Biochemist: This site mixes arginines and a lysine with acidic residues, tyrosines and small polar groups, so a binder must match charges of both signs and replace the hydrogen bonds that water supplies.

The target is a putative transcriptional regulator from Cyanobacteriota, possibly a single domain: MPMINKVKSLVDARGISVYQFRKDTGVAQTTAYGLYNNPQHLPSIRVLERICDAYNIQPNDVVERVTWNQYQDIDSLA

The starting antibody Fv is: VH: EVQLVQSGAEVKKPGESLKISCKGSGYTFTKFWLGWVRQMPGKGLEWMGMIYPWDSEKYYSEKFKVQVTISADKSISTAYLQWSSLKASDTAMYYCAREGPTDTDDFGYWGQGTLVTVSS VL: DIVMTQTPLSLSVTPGQPASISCRSSQSVELDPGITGLHWYLQKPGQSPQLLIYEASKRASGVPDRFSGSGSGTDFTLKISRVEAEDVGVYYCMQYINDLGTFGQGTKVEIK

This is the structural model for those sequences.
């Protein structure tokens, strides 16, 4: 089963901008906007660590396993 | 107070190696991007690259990507710029700079510069 | 690579008169609506560069309000409403988008 990132939901739920997410986590600009705008992009282990550390959360708050149908639905909308 | 203190001036010969340093203080060294900027004598500023000291994620200008190595030692809050084999064209002032106040992607804080002279 | 072009490269100004420096990028330097990856620096003689304007129009701490930045997309302007003797130096624009930076060539400002 493929994986997606949950960065958009994380950011939106906190009511912050992607820019603030980048500043909070220290991730690179292209990483922050790439994860927010494309759920099919996965963070590296180092990026995952930065996100988890910034918000004191677990990896499953940042990434999720989905069904093939769910994954294809995201891709068709992109 | 945020301070970036660079290592002293260097006089070297072509072909020698060199590692210059930039020590950050007054902030959490591992939580901010730090970059290097070259200024050749009488010339303008050139962006060389940046590092995130926590895990050493790096970005280089294409021009400098194979010429220098950027690194950091987070245990002593120090970043480095390194050449394996200097050329006369490496003669320049080198600045380190940290991304600005917590909410900006600019260079808000600058070191004093390190003059590197490479001559026969 | 994004090329940053400054005009003029040199500017000689009578004290108390305005000055204007242009910076043009080869492609857009906008990150998000309202977030512009364009910054202005001043390097006074014998000193390290210092931040003047960040995100096209926001003054850095301690920068006098006679300095203002404007523009969007690819065209940006730094204005000094009344040039003072302490404003002498070289002014640089810098873009920083997609994790790569580029400086303009610099504009030398002198008092005549």
């Amino acid at each position: 089963m493929p994986m997606i990132n949950k960065v958009k939901s994380l950011v939106d739920a906190r009511g912050i901008s992607v820019y603030q997410f980048r500043k909070d986590t220290g991730v690179a600009q292209t990483t922050a906007y790439g994860l927010y705008n494309n759920p099919q992009h996965l963070p590296s282990i180092r990026v995952l660590e930065r996100i988890c550390d910034a918000y004191n959360i677990q990896p499953n708050d940042v990434v999720e396993r989905v069904t093939w149908n769910q994954y294809q639905d995201i891709d068709s909308l992109a | 107070e945020v301070q970036l203190v660079q290592s002293g001036a260097e006089v070297k010969k072509p072909g020698e190696s060199l590692k210059i340093s930039c020590k950050g203080s007054g902030y959490t060294f591992t939580k901010f991007w730090l970059g290097w900027v070259r200024q050749m004598p009488g010339k303008g500023l050139e962006w060389m690259g940046m590092i995130y000291p926590w895990d050493s994620e790096k970005y280089y200008s294409e021009k400098f990507k194979v010429q220098v190595t950027i690194s950091a030692d987070k245990s002593i809050s120090t970043a480095y710029l390194q050449w394996s084999s200097l050329k006369a064209s490496d003669t320049a002032m080198y600045y380190c700079a940290r991304e600005g106040p917590t909410d900006t992607d600019d260079f808000g804080y600058w070191g004093q510069g390190t003059l590197v002279t490479v001559s026969s | 690579d994004i090329v940053m072009t400054q005009t003029p490269l040199s500017l000689s100004v009578t004290p108390g008169q305005p000055a204007s420096i242009s910076c043009r990028s080869s492609q857009s330097v906008e990150l998000d609506p309202g977030i512009t990856g364009l910054h202005w620096y001043l390097q006074k003689p014998g000193q390290s560069p210092q931040l003047l304007i960040y995100e096209a129009s926001k003054r850095a701490s301690g920068v006098p309000d006679r300095f203002s930045g404007s523009g969007s997309g690819t065209d940006f302007t730094l204005k000094i409403s009344r040039v003072e003797a302490e404003d002498v130096g070289v002014y640089y624009c810098m873009q920083y988008i997609n994790d790569l930076g580029t400086f303009g060539q610099g504009t030398k400002v002198e008092i005549k």

Structural biologist: Every structure and binding verdict here comes from computation, with nothing measured. Numbering runs sequentially along each chain. I label antibody residues heavy or light; the others belong to the target.

Biochemist: Is binding lower or higher after heavy W54R with heavy T104P?

Structural biologist: Much higher, by prediction, so this candidate becomes the reference, the design we build on and compare against. Heavy Trp54 hydrogen-bonds to Glu49, whereas arginine lies against Glu49 and Arg50 and forms salt bridges with Glu49 and Asp53. Heavy Pro104 gives up threonine's backbone bond to Lys23, and heavy Asp105 loses its own to Tyr19. Matching the acidic patch plausibly helps, but the mutations arrive together.

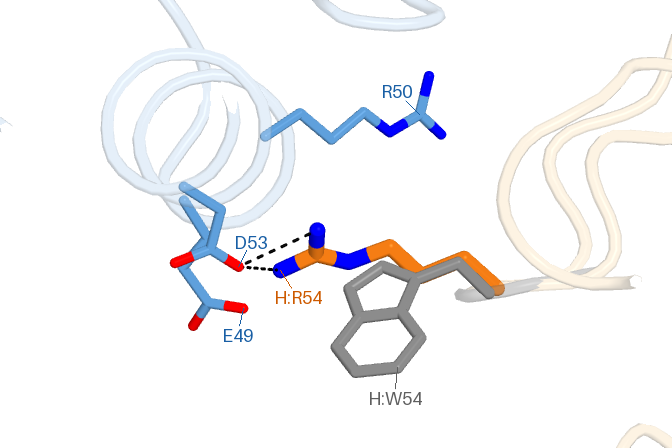
Heavy W54R beside Glu49, Arg50 and Asp53, with the old side chain gray, the new one orange and target residues blue. The close-ups each come from a single predicted structure, whose polar contacts are dashed; only those that persist from model to model count as bonds in the text.

Biochemist: Would heavy W33Y with heavy Y52R be a gain or a loss?

Structural biologist: A large predicted loss. In the reference, heavy Trp33 hydrogen-bonds to the Gly26 backbone and touches Ala28, while heavy Tyr52 rests against Gly26 and Arg50. Arginine might repel Arg50, but this candidate has no reliable placement, so its contacts are unknown.

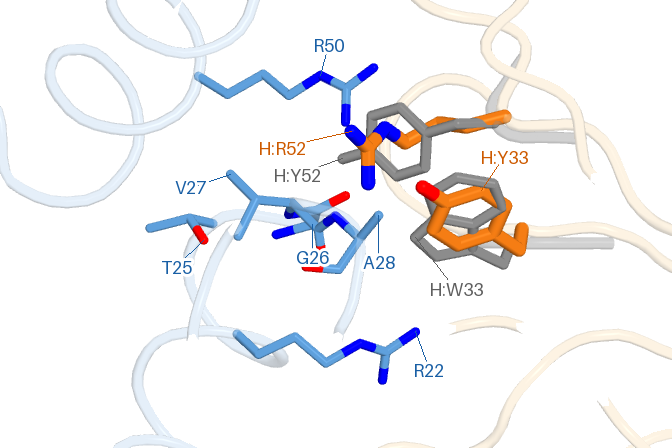
Heavy W33Y and Y52R laid onto the reference pose, near Gly26, Ala28 and Arg50.

Biochemist: I'd like your opinion on whether heavy D55G pushes affinity up or down.

Structural biologist: Far down, in the model. Heavy Asp55 sits against Arg46 and forms a salt bridge with Arg50. Glycine hardly reaches either, probably leaving those positive charges less well compensated.

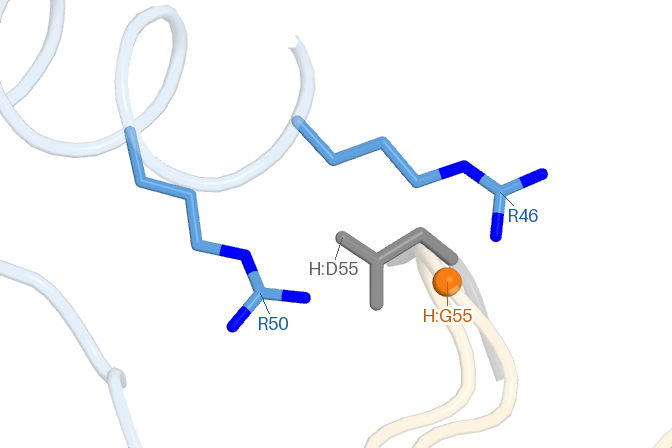
Heavy D55G with Arg46 and Arg50.

Biochemist: Which direction does affinity move with heavy Y52K and heavy E99Q?

Structural biologist: Sharply downward, by prediction, and no trustworthy complex emerges. The mutations remove the ring against Gly26 and Arg50 and the charge that pairs heavy Glu99 with Arg22 and Lys23. Both make the antibody more positive opposite basic residues, so either could be responsible.

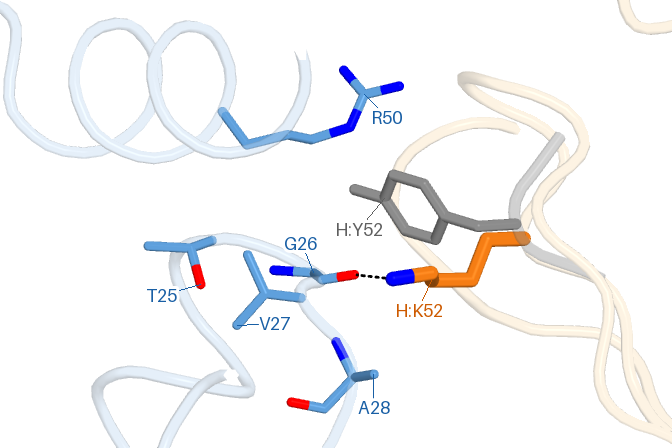
Heavy Y52K near Gly26, Ala28 and Arg50.

Biochemist: Is binding lower or higher after light D32E with light N98G?

Structural biologist: Predicted higher, making this the reference. Light Glu32 keeps aspartate's hydrogen bonds to Tyr33 and the Tyr19 backbone, and also reaches Ser17. Light Gly98 trades asparagine's contact with Thr30 for a backbone bond to Gln29, while light Asp99 leaves Ala28. Longer reach and a more flexible loop could each contribute.

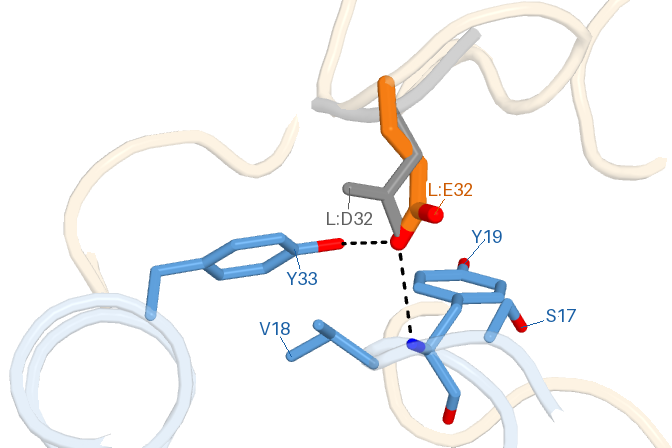
Light D32E among Ser17, Val18, Tyr19 and Tyr33.

Biochemist: Would light L31F with light I97L be a gain or a loss?

Structural biologist: A computed loss. Light Leu31 touches Tyr19, Gln29 and Tyr33, and phenylalanine misses Tyr33. Light Leu97, like isoleucine, only grazes Gln29. A new hydrogen bond from light Glu55 to Tyr19 apparently fails to compensate.

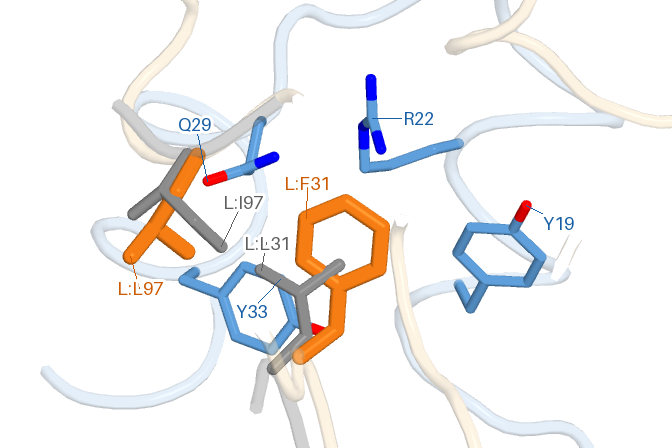
Light L31F and I97L with Tyr19, Arg22, Gln29 and Tyr33.

Biochemist: Does heavy D105S push affinity up or down, in your view?

Structural biologist: Down, the prediction says. In this reference heavy Asp105 merely brushes Tyr19, and serine brushes Tyr19 and Lys23, so contacts don't explain it. Losing a negative charge near the basic Arg22 and Lys23 might.

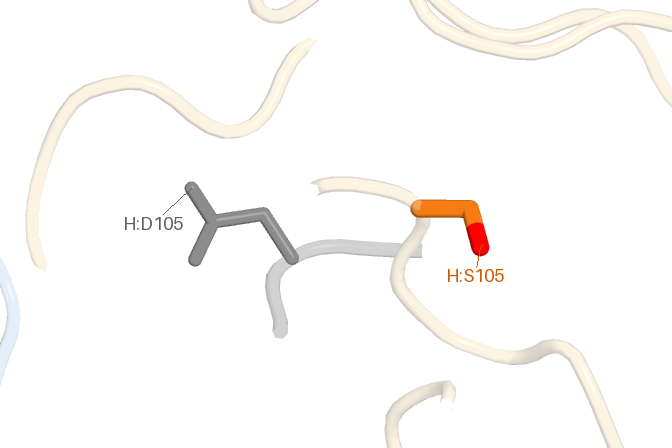
Heavy D105S, with the old binder laid onto the new pose and no target residue close enough to draw.

Biochemist: Which way does affinity move with light D99W?

Structural biologist: Steeply downward, as modelled. Light Asp99 hydrogen-bonds to the backbone of Gln29 and Thr30 and to the Thr30 side chain. Tryptophan manages only a bond from its own backbone to Thr30. An indole cannot accept hydrogen bonds as a carboxylate does, which likely explains the drop.

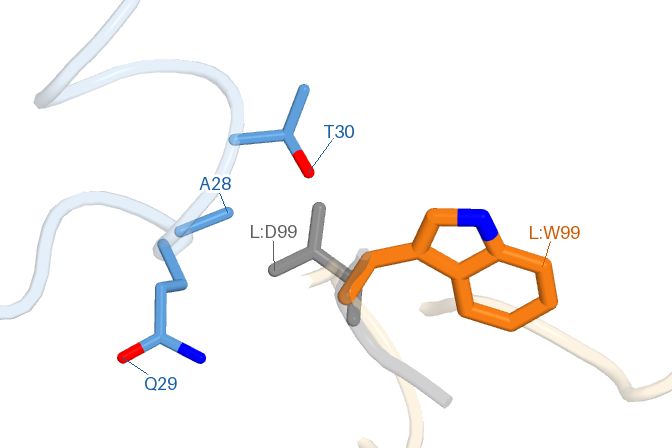
Light D99W beside Ala28, Gln29 and Thr30.

Biochemist: Is binding lower or higher after light I97L alone?

Structural biologist: Much lower, by prediction. Leucine presses against Gln29, which isoleucine scarcely meets, and light Tyr96 loses its backbone bond to that glutamine. Moving the side chain's branch may disturb the loop. Why the penalty is milder alongside light L31F is unclear.

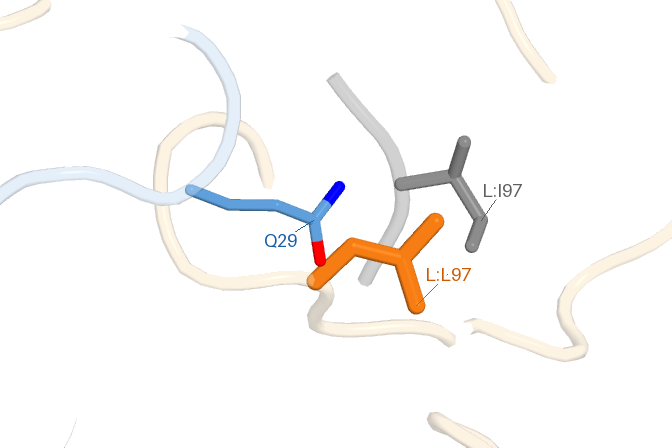
Light I97L next to Gln29.

Biochemist: Would the reversal, heavy R54W, be a gain or a loss?

Structural biologist: An expected loss. The salt bridges to Glu49 and Asp53 disappear, and tryptophan only skims Glu49. This isolates heavy Arg54 as a contributor, probably through charge pairing.

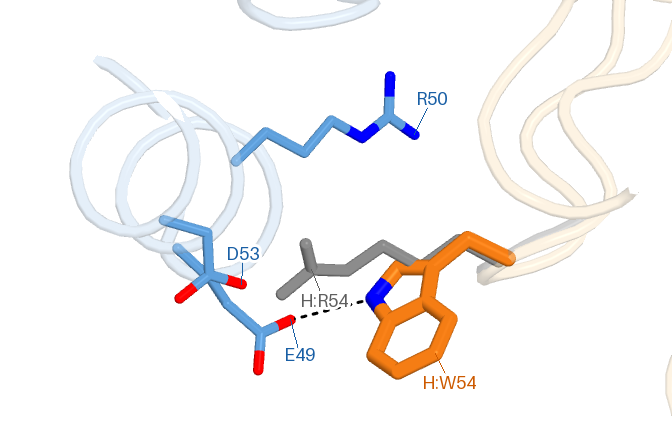
Heavy R54W with Glu49, Arg50 and Asp53.

Biochemist: What is your reading of light D99Y: affinity up or down?

Structural biologist: Far down, as computed. Tyrosine lies against Ala28 and Thr30, with a backbone bond to Thr30, but the carboxylate's hydrogen bonds are gone. As with tryptophan, aromatic bulk seems a poor substitute for that network.

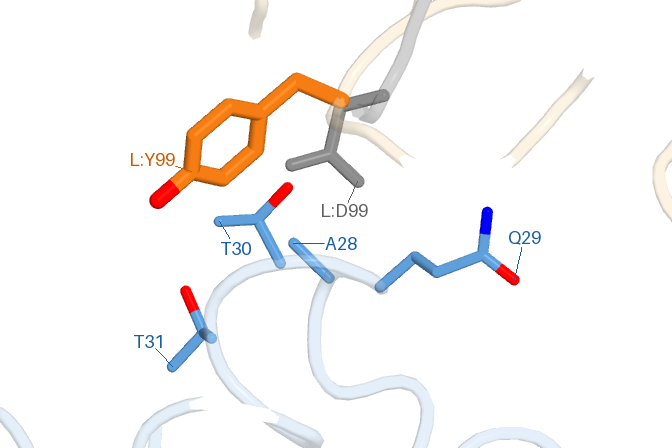
Light D99Y near Ala28, Gln29, Thr30 and Thr31.

Biochemist: Which direction does affinity move with heavy D103S?

Structural biologist: Upward in the prediction, and this candidate becomes the reference. Heavy Asp103 has no consistent contact, whereas serine hydrogen-bonds to Tyr19 and, through its backbone, to Lys23. Heavy Asp105 also gains a bond to Tyr19, and light Asp99 regains Ala28. The small hydroxyl side chain may let the loop settle closer.

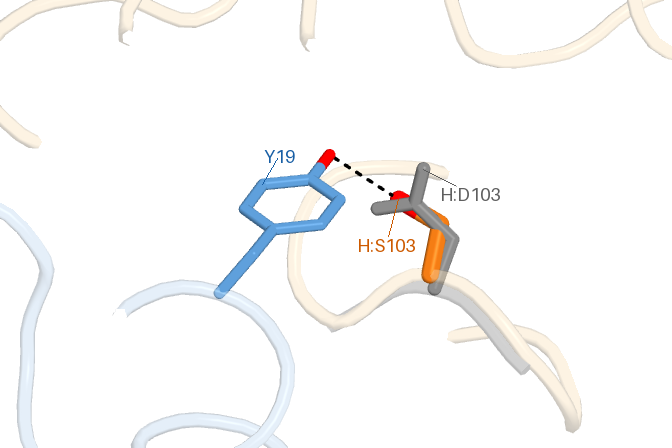
Heavy D103S beside Tyr19.

Biochemist: Is binding lower or higher after heavy D55S?

Structural biologist: Predicted far lower, with no dependable binding arrangement. Heavy Asp55 holds Arg46 through packing and a backbone bond, and pairs with Arg50. Since neither serine nor glycine replaces it, the charge probably matters.

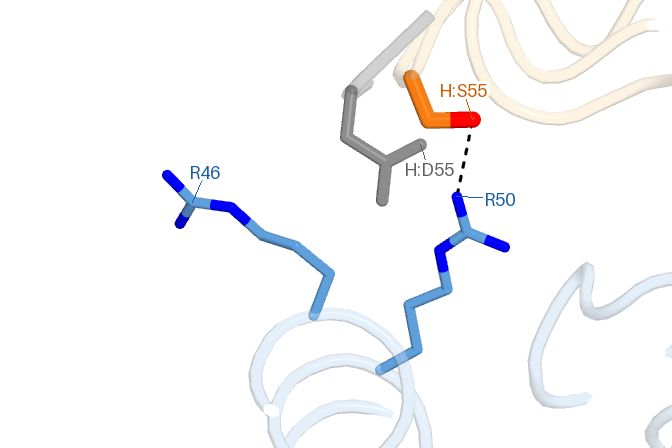
Heavy D55S with Arg46 and Arg50.

Biochemist: Would heavy W33H with light E32W be a gain or a loss?

Structural biologist: A large modelled loss. Heavy Trp33 serves Gly26 and Ala28, while light Glu32 bonds to Tyr33 and the Tyr19 backbone. One mutation shrinks a ring and the other swaps an acid for bulk. The candidate's placement is too uncertain to read new contacts, and I can't apportion blame.

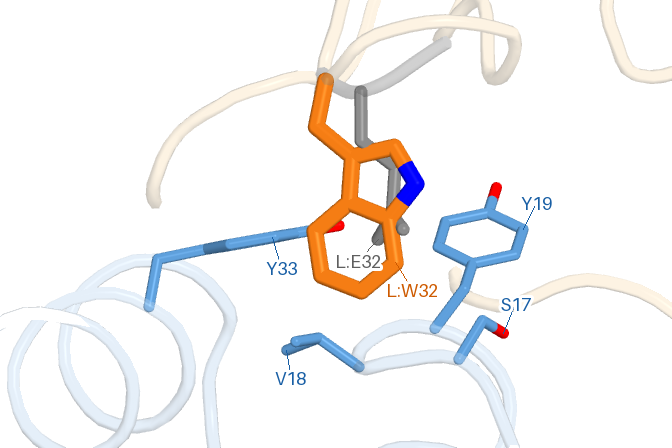
Light E32W laid onto the reference pose, near Ser17, Val18, Tyr19 and Tyr33.

Biochemist: In your opinion, do heavy S103N and heavy D105E together push affinity up or down?

Structural biologist: Down, by computation. Heavy Ser103 bonds to Tyr19 and Lys23; heavy Asp105 now bonds to Tyr19 and Gln29 and pairs with Arg22. Neither replacement holds a stable contact. Heavy Gly100 also loses Lys23, and heavy Pro104 leaves Arg22 and Lys23, suggesting that the larger pair displaces the loop.

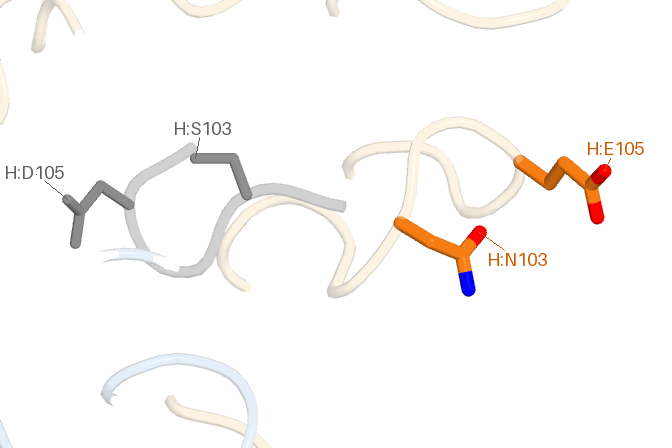
Heavy S103N and D105E, with the old binder laid onto the new pose and no target residue near enough to draw.

Biochemist: Which way does affinity move with light Y96W?

Structural biologist: Downward, in the model. The backbone bond to Gln29 survives, but heavy Asp105 loses its bond to Tyr19, and light Asp99 its packing against Ala28 and Gln29. The bigger ring may nudge its neighbours aside.

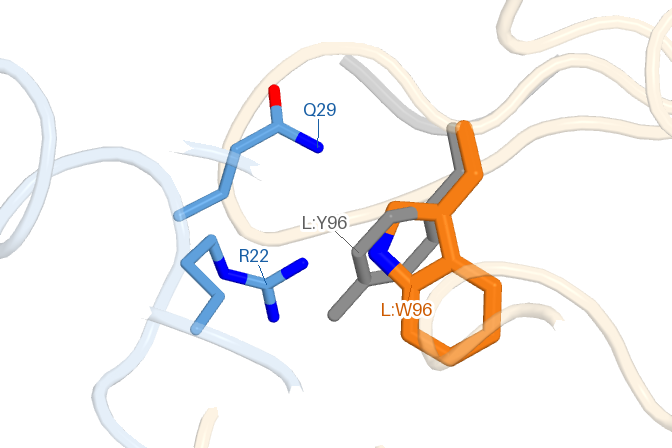
Light Y96W with Arg22 and Gln29.

Biochemist: Is binding lower or higher after light I97H?

Structural biologist: Higher, by prediction, so it becomes the reference. Histidine, like isoleucine, hardly touches Gln29. Around that glutamine, light Tyr96 gains packing and light Asp99 a backbone bond, while heavy Asp105 loses its bond. Light Leu31 leaves both Gln29 and Tyr33. The benefit looks indirect, and these mixed changes don't settle its cause.

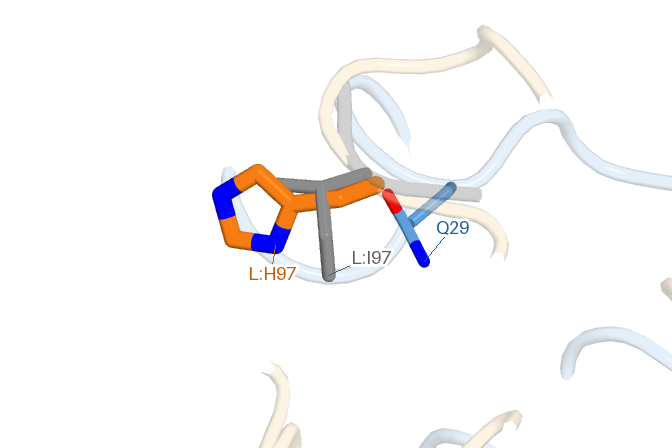
Light I97H next to Gln29.

Biochemist: Would heavy R54K with heavy P104A be a gain or a loss?

Structural biologist: A predicted loss. Lysine keeps the salt bridges to Glu49 and Asp53 but no longer rests against Arg50. Proline lies against Tyr19, Arg22 and Lys23; alanine keeps only Tyr19, adding a backbone bond. Heavy Ser103 and heavy Asp105 lose contacts with Tyr19, although light Glu55 bonds to it and light Leu31 regains Gln29. Reduced packing from either mutation could be the cause.

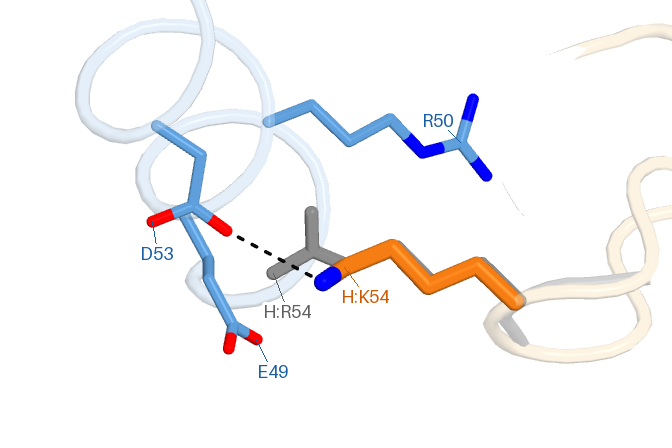
Heavy R54K with Glu49, Arg50 and Asp53.

Biochemist: Which design comes out best overall?

Structural biologist: The one carrying heavy W54R, D103S and T104P with light D32E, I97H and N98G. It is predicted to bind far better than the start, with a confidently modelled interface.

Its sequence is: VH: EVQLVQSGAEVKKPGESLKISCKGSGYTFTKFWLGWVRQMPGKGLEWMGMIYPRDSEKYYSEKFKVQVTISADKSISTAYLQWSSLKASDTAMYYCAREGPTSPDDFGYWGQGTLVTVSS VL: DIVMTQTPLSLSVTPGQPASISCRSSQSVELEPGITGLHWYLQKPGQSPQLLIYEASKRASGVPDRFSGSGSGTDFTLKISRVEAEDVGVYYCMQYHGDLGTFGQGTKVEIK

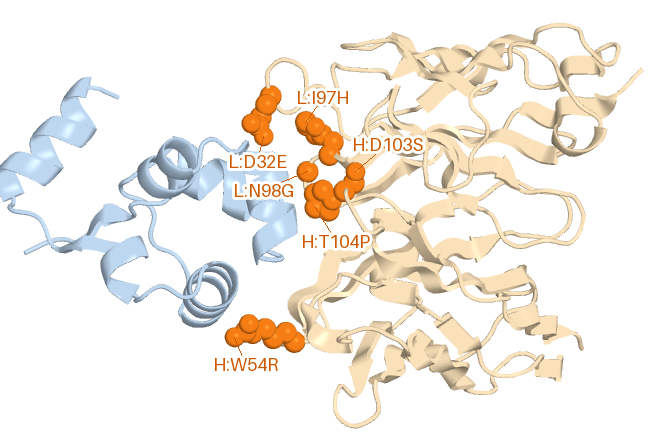
The final complex, with the target pale blue, the binder pale orange and side chains that differ from the start as orange spheres.

Biochemist: What does this target want from a binder?

Structural biologist: The predictions favor locally matched charges: heavy Arg54 facing Glu49 and Asp53, heavy Asp55 and heavy Glu57 facing Arg50, heavy Glu99 facing Lys23, and heavy Asp105 facing Arg22. They also favor carboxylates at exposed backbone, with light Asp99 at Gln29 and Thr30 and light Glu32 at Val18 and Tyr19.

For shape, they favor aromatic heavy Trp33 and heavy Tyr52 over the Gly26 loop, compact heavy Ser103 and heavy Pro104 against Tyr19 and Lys23, and light Tyr96, His97 and Gly98 near Gln29. Evidence for the heavy-chain aromatics, heavy Glu99, heavy Pro104, light Glu32 and light Gly98 comes only from paired mutations, and heavy Glu57 is untested.

They disfavor removing the acid at heavy 55 or 105, aromatics at light 99, leucine at light 97 and tryptophan at light 96. Near Gln29, even a conservative mutation can cost a neighbour its hydrogen bond.